The starting design is a 115-residue nanobody set against an RNA-directed DNA polymerase from the Terrabacteria group, or possibly one domain of it. All structures and binding effects here come from computation, and none was measured in an experiment.

Target sequence: MSAVTASIAASGSILDPVRALQHALYRAAKADPGRRFHALRDKVFRRDVLWRAWVAVRRNDGAPGIDRTTLDQVEQYGVTRLLDELADELKTGRYRPLPARRVFIPKPDSSELRPLAIPAVRDRIVQAAVKIVLEPVFEASSCRAASGSARNVRRTTPCRSSSRSPGGAGGG

Starting nanobody: EVQLVESGGGLVQAGESLRLSCAASGSILSSNIDGWYRQPPGKQREGVAAILPGGFRFYAESVKGRFAISKANAKNTVYLQMNSLRPEDTAVYYCKVEEGYEDYWGQGTQVTVSS

Predicted complex (target, then binder):
């Protein structure tokens, strides 16, 4: 048996549980493209997913939204505490985003102003968590040109056949 | 074309240290290198350490406190500092890169820890 990892890598033990989730979702979406996206909400409120989302929001260092809560204030409040609260709201279906705060910024190369909507930090965390969960599903539904292992398709046209997935071997 | 080059392996005595390096070349950037794996003699490949943007690091239980993963953003390189080596750390060590959901592996570097 050839070394599958030489050109198309076999799955190893993935230590990062969020990345392991993304790989599992990718494989599941390849196997059943029509049904998996409806069951994704449970993945969004996993604490490891929410933590990854918080780190992405913190790194982006954006301005506060309508509640005026800064990133520093979230840290003072307790990031774990906030994420536990968000997870419960998401799990029970009670999460509601706040209105975004509208600010006016100059257009490039113009004296005119344009509105910019700034979501609350807590809502940016949820948005980032949703993105983490959906990204592998969108990647699995991308079509690609038939030319070996290379992928170069920017279109999001669903592939016609979904029968057999050449998914990787299981790992970990 | 993807090339991963692991280096820094060798023969050492128990208790000594080694530092492994992994550099990517070709179309894959070091930002796609997600960590280190190892294959002990006669065993399956297992995860050792992973590093992610934002400072997340993950370690196998058998190496926590002894190994440290790091990344030199300017050098396109990921490192594994291995301290207090034990004979059971003997393995071929591999770095892995992901491109989308495809995994690519290097050729590996042998680490042998004699008692």
């Amino acid at each position: 048996m050839s070394a599958v990892t030489a050109s198309i890598a076999a799955s190893g033990s993935i230590l990062d549980p969020v990345r392991a989730l993304q790989h599992a979702l990718y494989r599941a979406a390849k196997a059943d493209p029509g049904r998996r996206f409806h069951a994704l909400r449970d993945k969004v409120f996993r604490r490891d997913v929410l933590w990854r989302a918080w780190v992405a929001v913190r790194r982006n260092d954006g301005a506060p939204g309508i509640d005026r809560t800064t990133l520093d204030q979230v840290e003072q409040y307790g990031v774990t505490r906030l994420l536990d609260e968000l997870a419960d709201e998401l799990k029970t279906g009670r999460y509601r985003p706040l209105p975004a705060r509208r600010v006016f910024i100059p257009k490039p190369d113009s004296s005119e102003l344009r509105p910019l909507a700034i979501p609350a930090v807590r809502d940016r965390i949820v948005q980032a968590a949703v993105k983490i969960v959906l990204e592998p599903v969108f990647e699995a539904s991308s079509c690609r040109a038939a030319s070996g292992s290379a992928r170069n398709v920017r279109r999001t046209t669903p592939c016609r056949s979904s029968s057999r997935s050449p998914g990787g071997a299981g790992g970990g | 074309e993807v090339q991963l080059v692991e280096s820094g392996g060798g023969l050492v005595q128990a208790g000594e240290s080694l530092r492994l390096s992994c550099a990517a070349s070709g179309s894959i950037l070091s930002s796609n290198i997600d960590g280190w794996y190892r294959q002990p003699p006669g065993k399956q490949r297992e995860g050792v350490a992973a590093i992610l943007p934002g400072g997340f690091r993950f370690y196998a239980e058998s190496v926590k406190g002894r190994f440290a993963i790091s990344k030199a953003n300017a050098k396109n390189t990921v490192y594994l500092q291995m301290n207090s080596l034990r004979p059971e750390d003997t393995a071929v060590y591999y770095c892995k890169v992901e491109e989308g959901y495809e995994d690519y592996w290097g050729q590996g570097t042998q680490v042998t820890v004699s008692s």

Both chains are numbered sequentially, without an antibody numbering scheme. In the nanobody's CDR3, Tyr101 lies against the target's Arg19, Gln22, His23, Tyr26, Pro136 and Glu139, and hydrogen bonds to its Arg19 and Glu135. Nearby, Glu98 forms a salt bridge with target Arg19 and a hydrogen bond with His23, while the Gly100 backbone hydrogen bonds to the same arginine.

In CDR2, Leu52 rests on target Asp16, Phe56 on target Arg52 and Val55, and Phe58 on target Leu15, Asp16 and Pro17. Framework Tyr37 meets target Ser13. Each round mutates the template, the best nanobody so far, and is judged against it.

What happens with leucine in place of Pro53 in CDR2 and glycine in place of Lys96 in CDR3?

The pair is predicted to be severely damaging. Pro53 only grazes target Arg59, as Lys96 does target Ile14, yet the variant has no reliable placement on the target. Such light contacts do not explain the loss, though removing a proline and adding a glycine could loosen both loops.

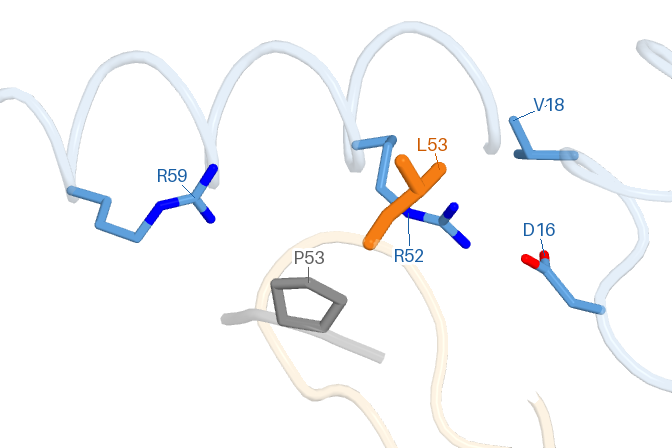
Leucine in place of Pro53, overlaid near target Asp16, Arg52 and Arg59, with the old side chain gray, the new one orange and target residues blue. The close-ups each come from a single predicted structure, whose polar contacts are dashed; the text follows the consensus of the predictions, so the two can differ.

How does the design fare with tyrosine in place of Leu52, glycine in place of Phe58 and phenylalanine in place of Tyr101?

Heavy damage is predicted, and no dependable pose emerges. Glycine removes the ring that covers target Leu15 to Pro17, phenylalanine lacks Tyr101's hydrogen-bonding hydroxyl, and tyrosine adds bulk beside target Asp16. Any of these could be responsible.

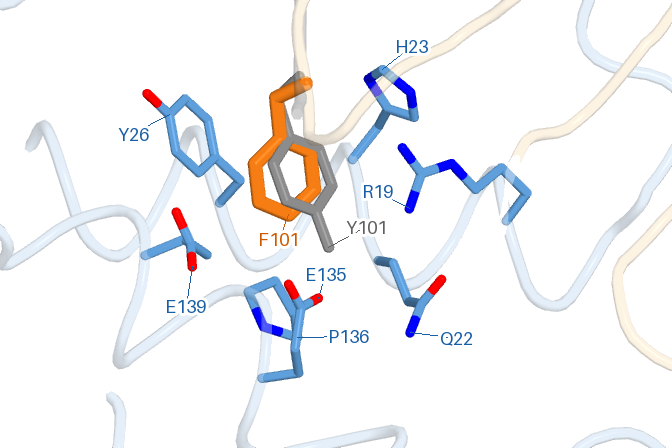
Phenylalanine in place of Tyr101, overlaid among target Arg19, His23, Tyr26 and Glu135.

What follows from histidine in place of Gly100 and tryptophan in place of Asp103, both in CDR3?

These mutations are predicted to be highly damaging. The template's Gly100 offers its backbone to target Arg19, and Asp103 brushes target His23. The variant's position is too uncertain to assign contacts, but two added rings may crowd the loop.

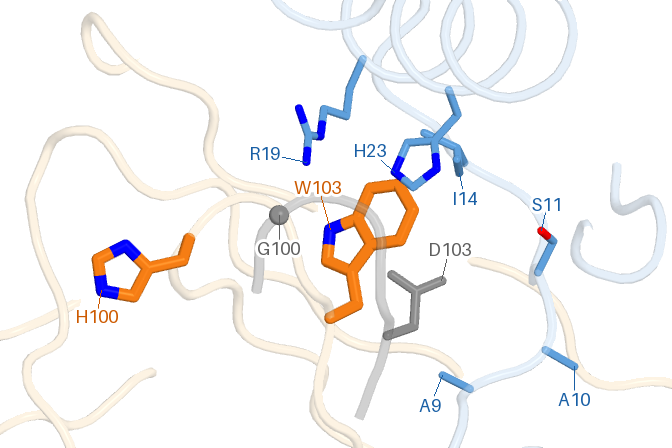
Histidine in place of Gly100 and tryptophan in place of Asp103, overlaid near target Ile14, Arg19 and His23.

What about leucine in place of Glu98, proline in place of Gly100 and aspartate in place of Tyr104?

This CDR3 set is also predicted to be very damaging, leaving no credible pose. Leucine cannot make Glu98's salt bridge to target Arg19 or its hydrogen bond to His23, and proline restricts the backbone that meets that arginine. Tyr104 has no lasting target contact to lose.

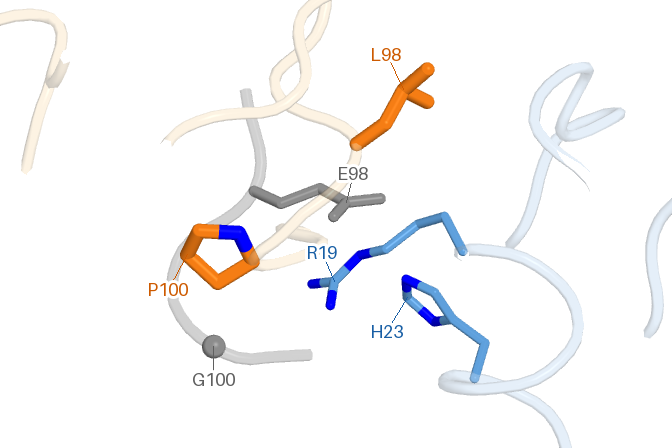
Leucine in place of Glu98 and proline in place of Gly100, overlaid beside target Arg19 and His23.

How does CDR2 respond to phenylalanine in place of Leu52, valine in place of Pro53 and tyrosine in place of Phe58?

The predicted effect is strongly damaging, with no settled arrangement of the complex. Positions 52 and 58 both rest on target Asp16, so enlarging them together may overfill that spot. Losing the rigid proline near target Arg59 could also matter.

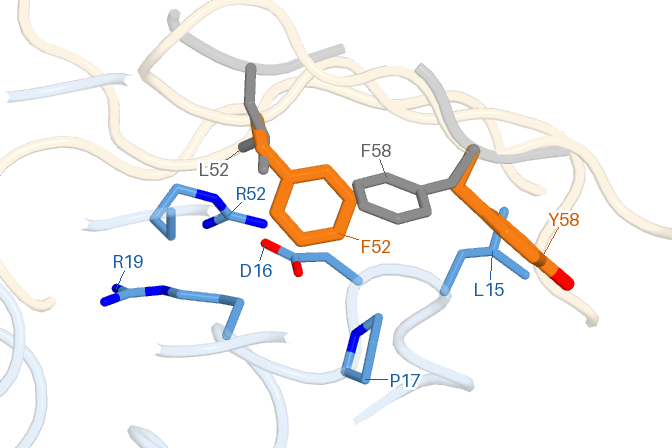
Tyrosine in place of Phe58 and phenylalanine in place of Leu52, overlaid near target Leu15, Asp16 and Pro17.

What comes of leucine in place of Phe56, valine in place of Glu98 and arginine in place of Tyr104?

Together they are predicted to be severely damaging, and the variant cannot be placed with confidence. The ring on target Arg52 and Val55 is gone, while position 104 has no stable contact to begin with. Valine, like leucine earlier, removes the charge facing target Arg19, a plausible shared cause.

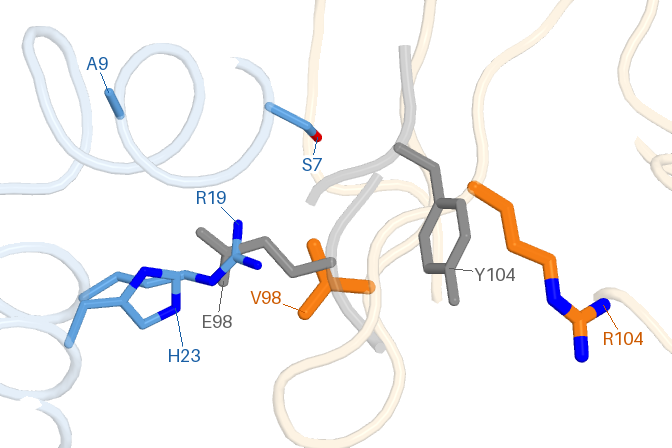
Valine in place of Glu98 and arginine in place of Tyr104, with target Ser7, Ala9, Arg19 and His23.

What is the effect of isoleucine in place of Leu52, arginine in place of Glu102 and glutamate in place of Asp103?

The combination is predicted to be advantageous, and all three mutations enter the template. Ile52 still rests on target Asp16, position 102 still has no persistent partner, and Glu103 grazes target His23 as the aspartate did. The nanobody shifts, and Glu98 now packs against that histidine as well as hydrogen bonding to it. The closer fit may help, but no single mutation can be credited.

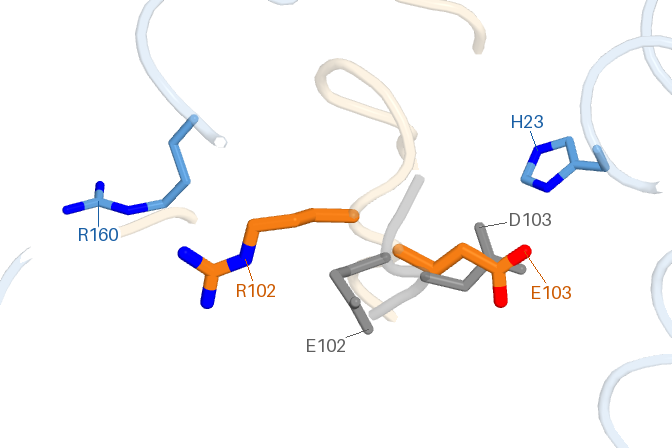
Arginine in place of Glu102 and glutamate in place of Asp103, in an overlay with target His23 and Arg160.

What happens with leucine in place of Ile52, glutamate in place of Gly54 and aspartate in place of Gly100?

This round is predicted to be damaging. In a shifted pose, Glu54 packs on target Val55 and Tyr101 on target Glu135, but Leu52 only skims target Asp16 and Arg52, and CDR1's Ile33 loses its contact with target Arg19. Asp100 trades the backbone bond to that arginine for a salt bridge with target Arg144, while sitting close to the like-charged Glu139. Repulsion and the lost contacts may outweigh the gains.

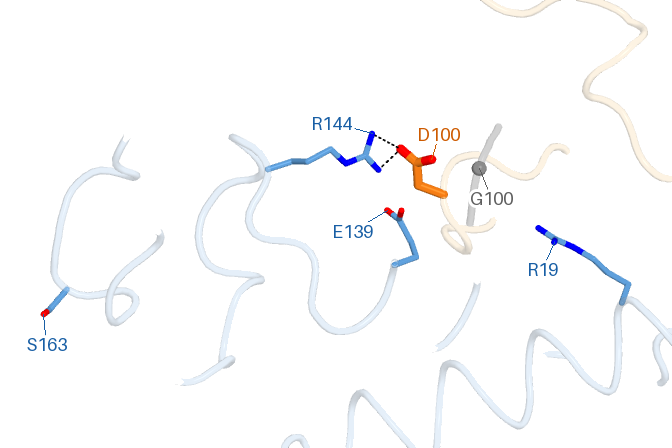
Aspartate in place of Gly100, with target Arg19, Glu139 and Arg144.

How do tryptophan in place of Ser31 in CDR1 and threonine in place of Glu99 in CDR3 fare?

They are predicted to be highly damaging, and no trustworthy pose is found. Neither original residue touches the target consistently, so the contacts offer no explanation.

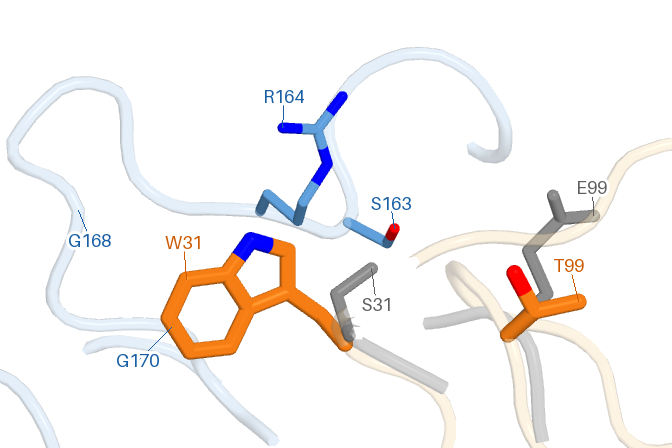
Tryptophan in place of Ser31 and threonine in place of Glu99, overlaid near target Ser163 and Arg164.

What results from tyrosine in place of Ala50, leucine in place of Phe58 and glutamate in place of Arg102?

The prediction is strongly damaging. Tyr50 packs on target Leu15 and Asp16, where alanine only brushed Leu15, and a shift brings Ile52 against target Arg52. Leu58 keeps target Leu15 and Asp16 but loses Pro17, and position 102 remains without a regular partner. Aromatic rings pack well against proline, which may be part of Phe58's value.

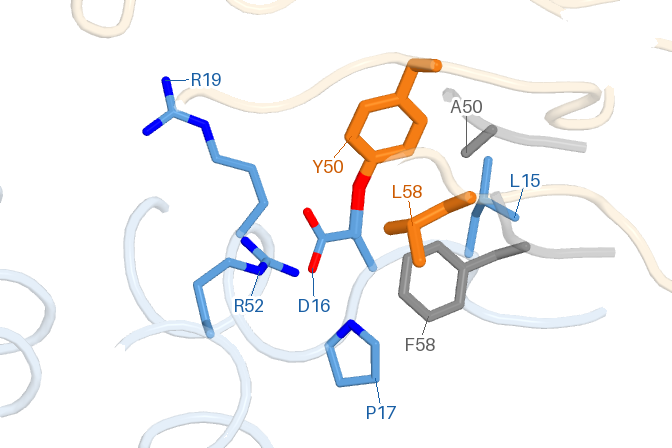
Leucine in place of Phe58 and tyrosine in place of Ala50, with target Leu15, Asp16 and Pro17.

How does CDR1 take methionine in place of Ser31 and arginine in place of Ile33?

The pair is predicted to be tolerated, with essentially no change, so the template stays. Met31, like the serine, makes no steady contact. The pose moves, and Arg33 keeps the isoleucine's packing on target Arg19 while bringing positive charge near both Arg19 and Arg52 of the target. A long, flexible side chain may be able to limit that repulsion.

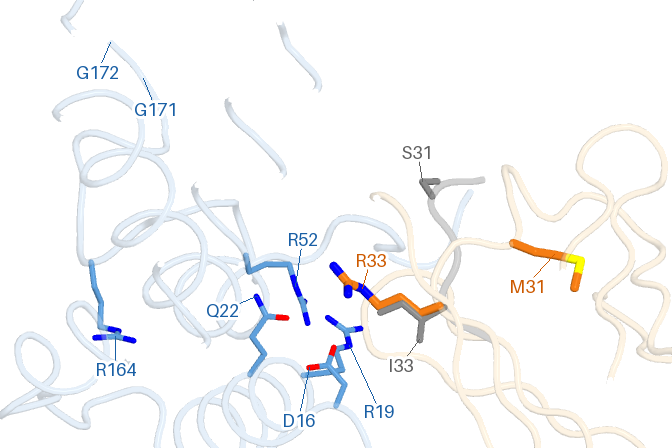
Arginine in place of Ile33 and methionine in place of Ser31, with target Asp16, Arg19 and Arg52.

What do tyrosine in place of Gly54, proline in place of Phe56 and proline in place of Phe58 do to the design?

These CDR2 mutations are predicted to be damaging. As the pose shifts, Tyr54 packs on target Arg59, which glycine hardly reached. However, Pro56 keeps target Arg52 without Val55, and Pro58 keeps only target Leu15. The prolines cover less surface and may also distort the backbone.

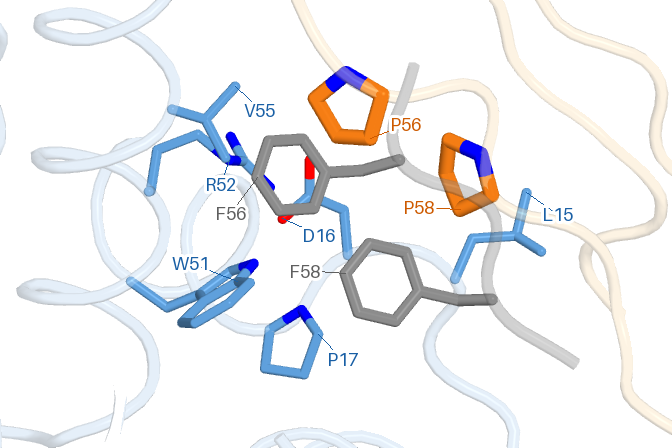
Prolines in place of Phe56 and Phe58, with target Leu15, Asp16, Pro17, Arg52 and Val55.

What about asparagine in place of Tyr59 in CDR2 and tyrosine in place of Arg102 in CDR3?

A damaging effect is predicted. Position 59 grazes target Leu15 before and after, Tyr102 gains a faint contact with target Tyr26, and a shift lets Tyr101 pack on target Glu135. These contacts do not account for the decline.

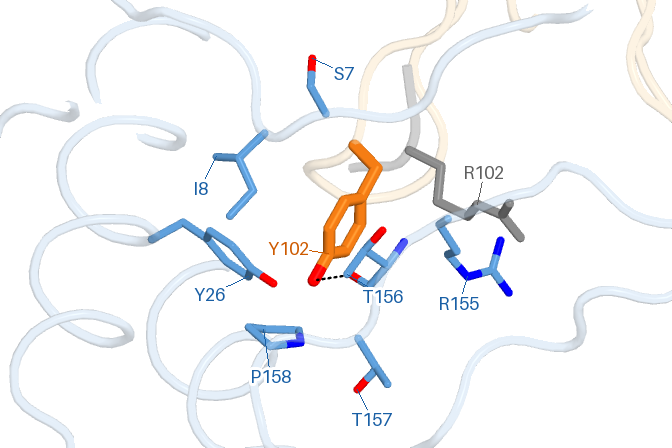
Tyrosine in place of Arg102, in an overlay with target Tyr26, Arg155 and Pro158.

What follows from asparagine in place of Ser30, phenylalanine in place of Ile52 and alanine in place of Tyr101?

The set is predicted to be severely damaging, and the nanobody finds no convincing position. Ser30 in CDR1 has no firm contact, but alanine strips away the ring and hydroxyl that span the target's surface from Arg19 to Glu139. That is a likely cause, although a ring beside target Asp16, at position 52, also features in earlier setbacks.

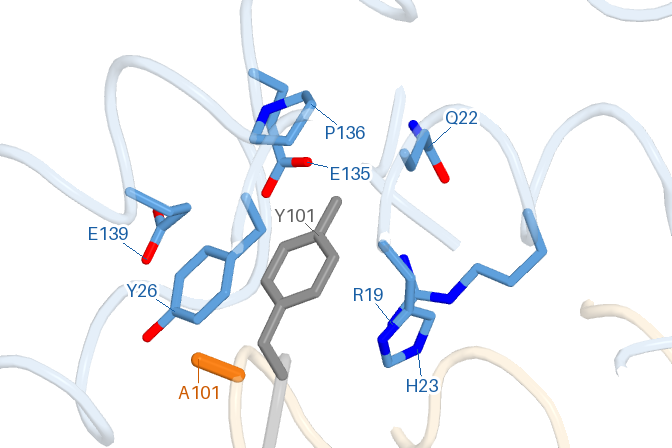
Alanine in place of Tyr101, overlaid among target Arg19, His23, Tyr26 and Pro136.

How does the design fare with glutamine in place of Ile52 and glutamate in place of Phe56?

Both are carried into the template, as the pair is predicted to be advantageous. Gln52 keeps the packing on target Asp16, adds a hydrogen bond to it and reaches target Arg52. Glu56 exchanges packing on target Arg52 and Val55 for a salt bridge with that arginine. The pose shifts, and Ile33 leaves target Arg19. Polar partners appear to suit this charged patch, though the two contributions cannot be separated.

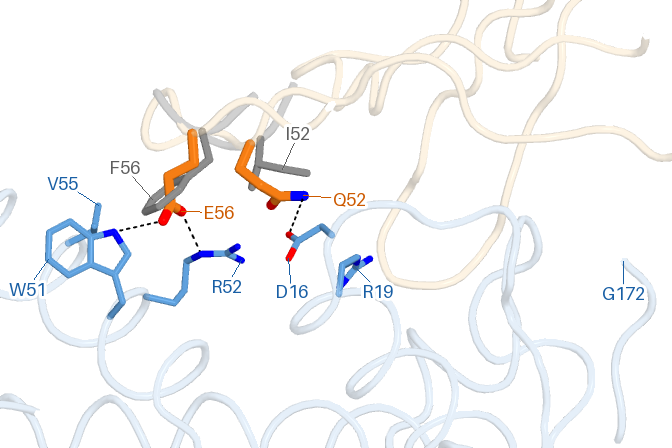
Glutamine in place of Ile52 and glutamate in place of Phe56, with target Asp16, Arg52 and Val55.

What comes of tyrosine in place of Pro53 and leucine in place of Tyr101?

The outcome is predicted to be damaging. Tyr53 packs broadly on target Arg52, Val55, Ala56 and Arg59, and in the shifted pose Ile33 regains target Arg19 while Gln52 loses its packing on target Asp16. Leu101 still meets target His23, Tyr26, Pro136 and Glu139, but loses Gln22, Arg19 and Glu135, hydrogen bonds included. The new packing apparently cannot make up for this.

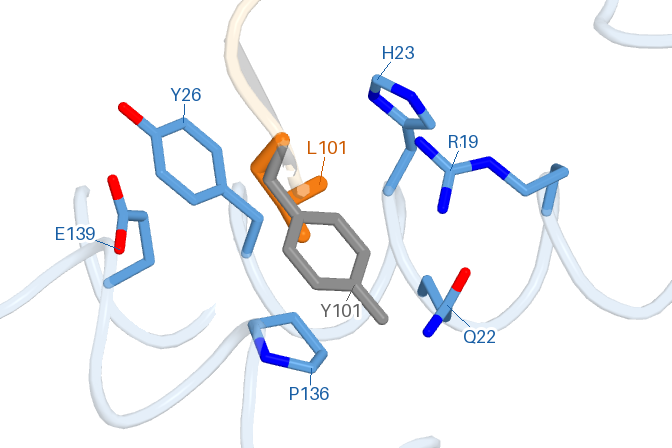
Leucine in place of Tyr101, in an overlay with target Arg19, Gln22, His23 and Tyr26.

What happens with aspartate in place of Glu56, threonine in place of Glu98 and tryptophan in place of Tyr101?

The three are predicted to be very damaging. The shorter Asp56 hydrogen bonds to target Trp51 and loses the salt bridge with target Arg52. Thr98 packs on and hydrogen bonds to target Arg19, but gives up the salt bridge and target His23. Trp101 keeps most of the tyrosine's packing without its hydrogen bonds, and the shift breaks Gly100's backbone bond to target Arg19. Similar packing seems a poor substitute for this polar network.

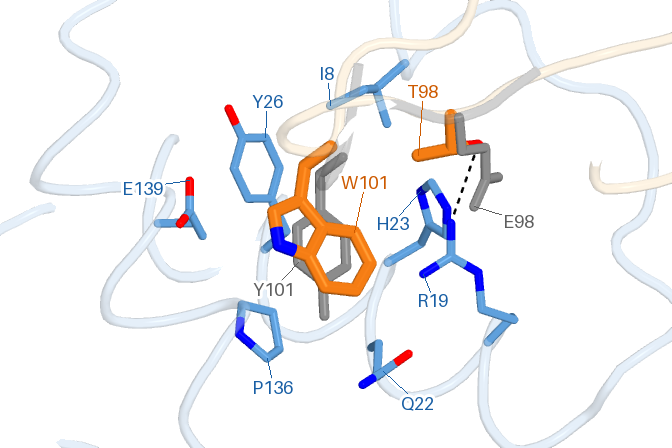
Tryptophan in place of Tyr101 and threonine in place of Glu98, in an overlay with target Arg19, His23 and Glu139.

The best design overall carries Gln52, Glu56, Arg102 and Glu103. It is predicted to be strongly advantageous relative to the start, with moderate confidence in the modelled interface.

Final nanobody: EVQLVESGGGLVQAGESLRLSCAASGSILSSNIDGWYRQPPGKQREGVAAIQPGGERFYAESVKGRFAISKANAKNTVYLQMNSLRPEDTAVYYCKVEEGYREYWGQGTQVTVSS

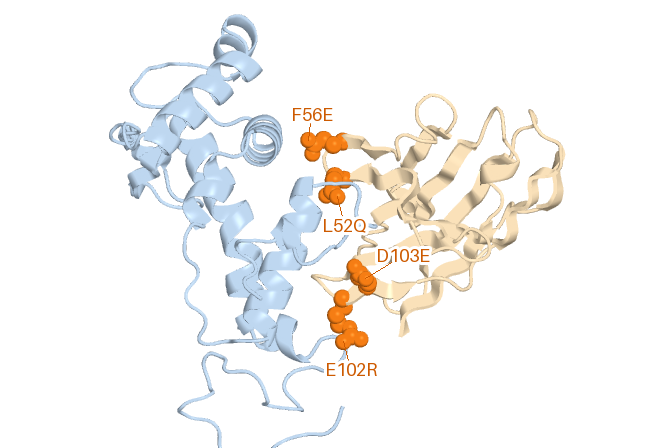
The whole final complex, with the target pale blue, the nanobody pale orange and side chains that differ from the start as orange spheres.

Since every round combines mutations, preferences at single positions remain inferences. In CDR3, the predictions favor tyrosine at 101, with a ring for the surface around target His23, Tyr26 and Pro136 and a hydroxyl for target Arg19 and Glu135. They favor glutamate at 98 for target Arg19 and His23, and glycine at 100, whose backbone meets that arginine. Glu103 ends up packed on target His23, while Arg102 has no clear interface role.

In CDR2, the predictions favor phenylalanine at 58 over target Leu15 to Pro17, glutamine at 52 to hydrogen bond with target Asp16, and glutamate at 56, long enough to pair with target Arg52. They disfavor designs with an aromatic ring at 52, no charge at 98, a side chain at 100, or a replacement for Pro53, Phe58 or Tyr101, even when new packing appears elsewhere.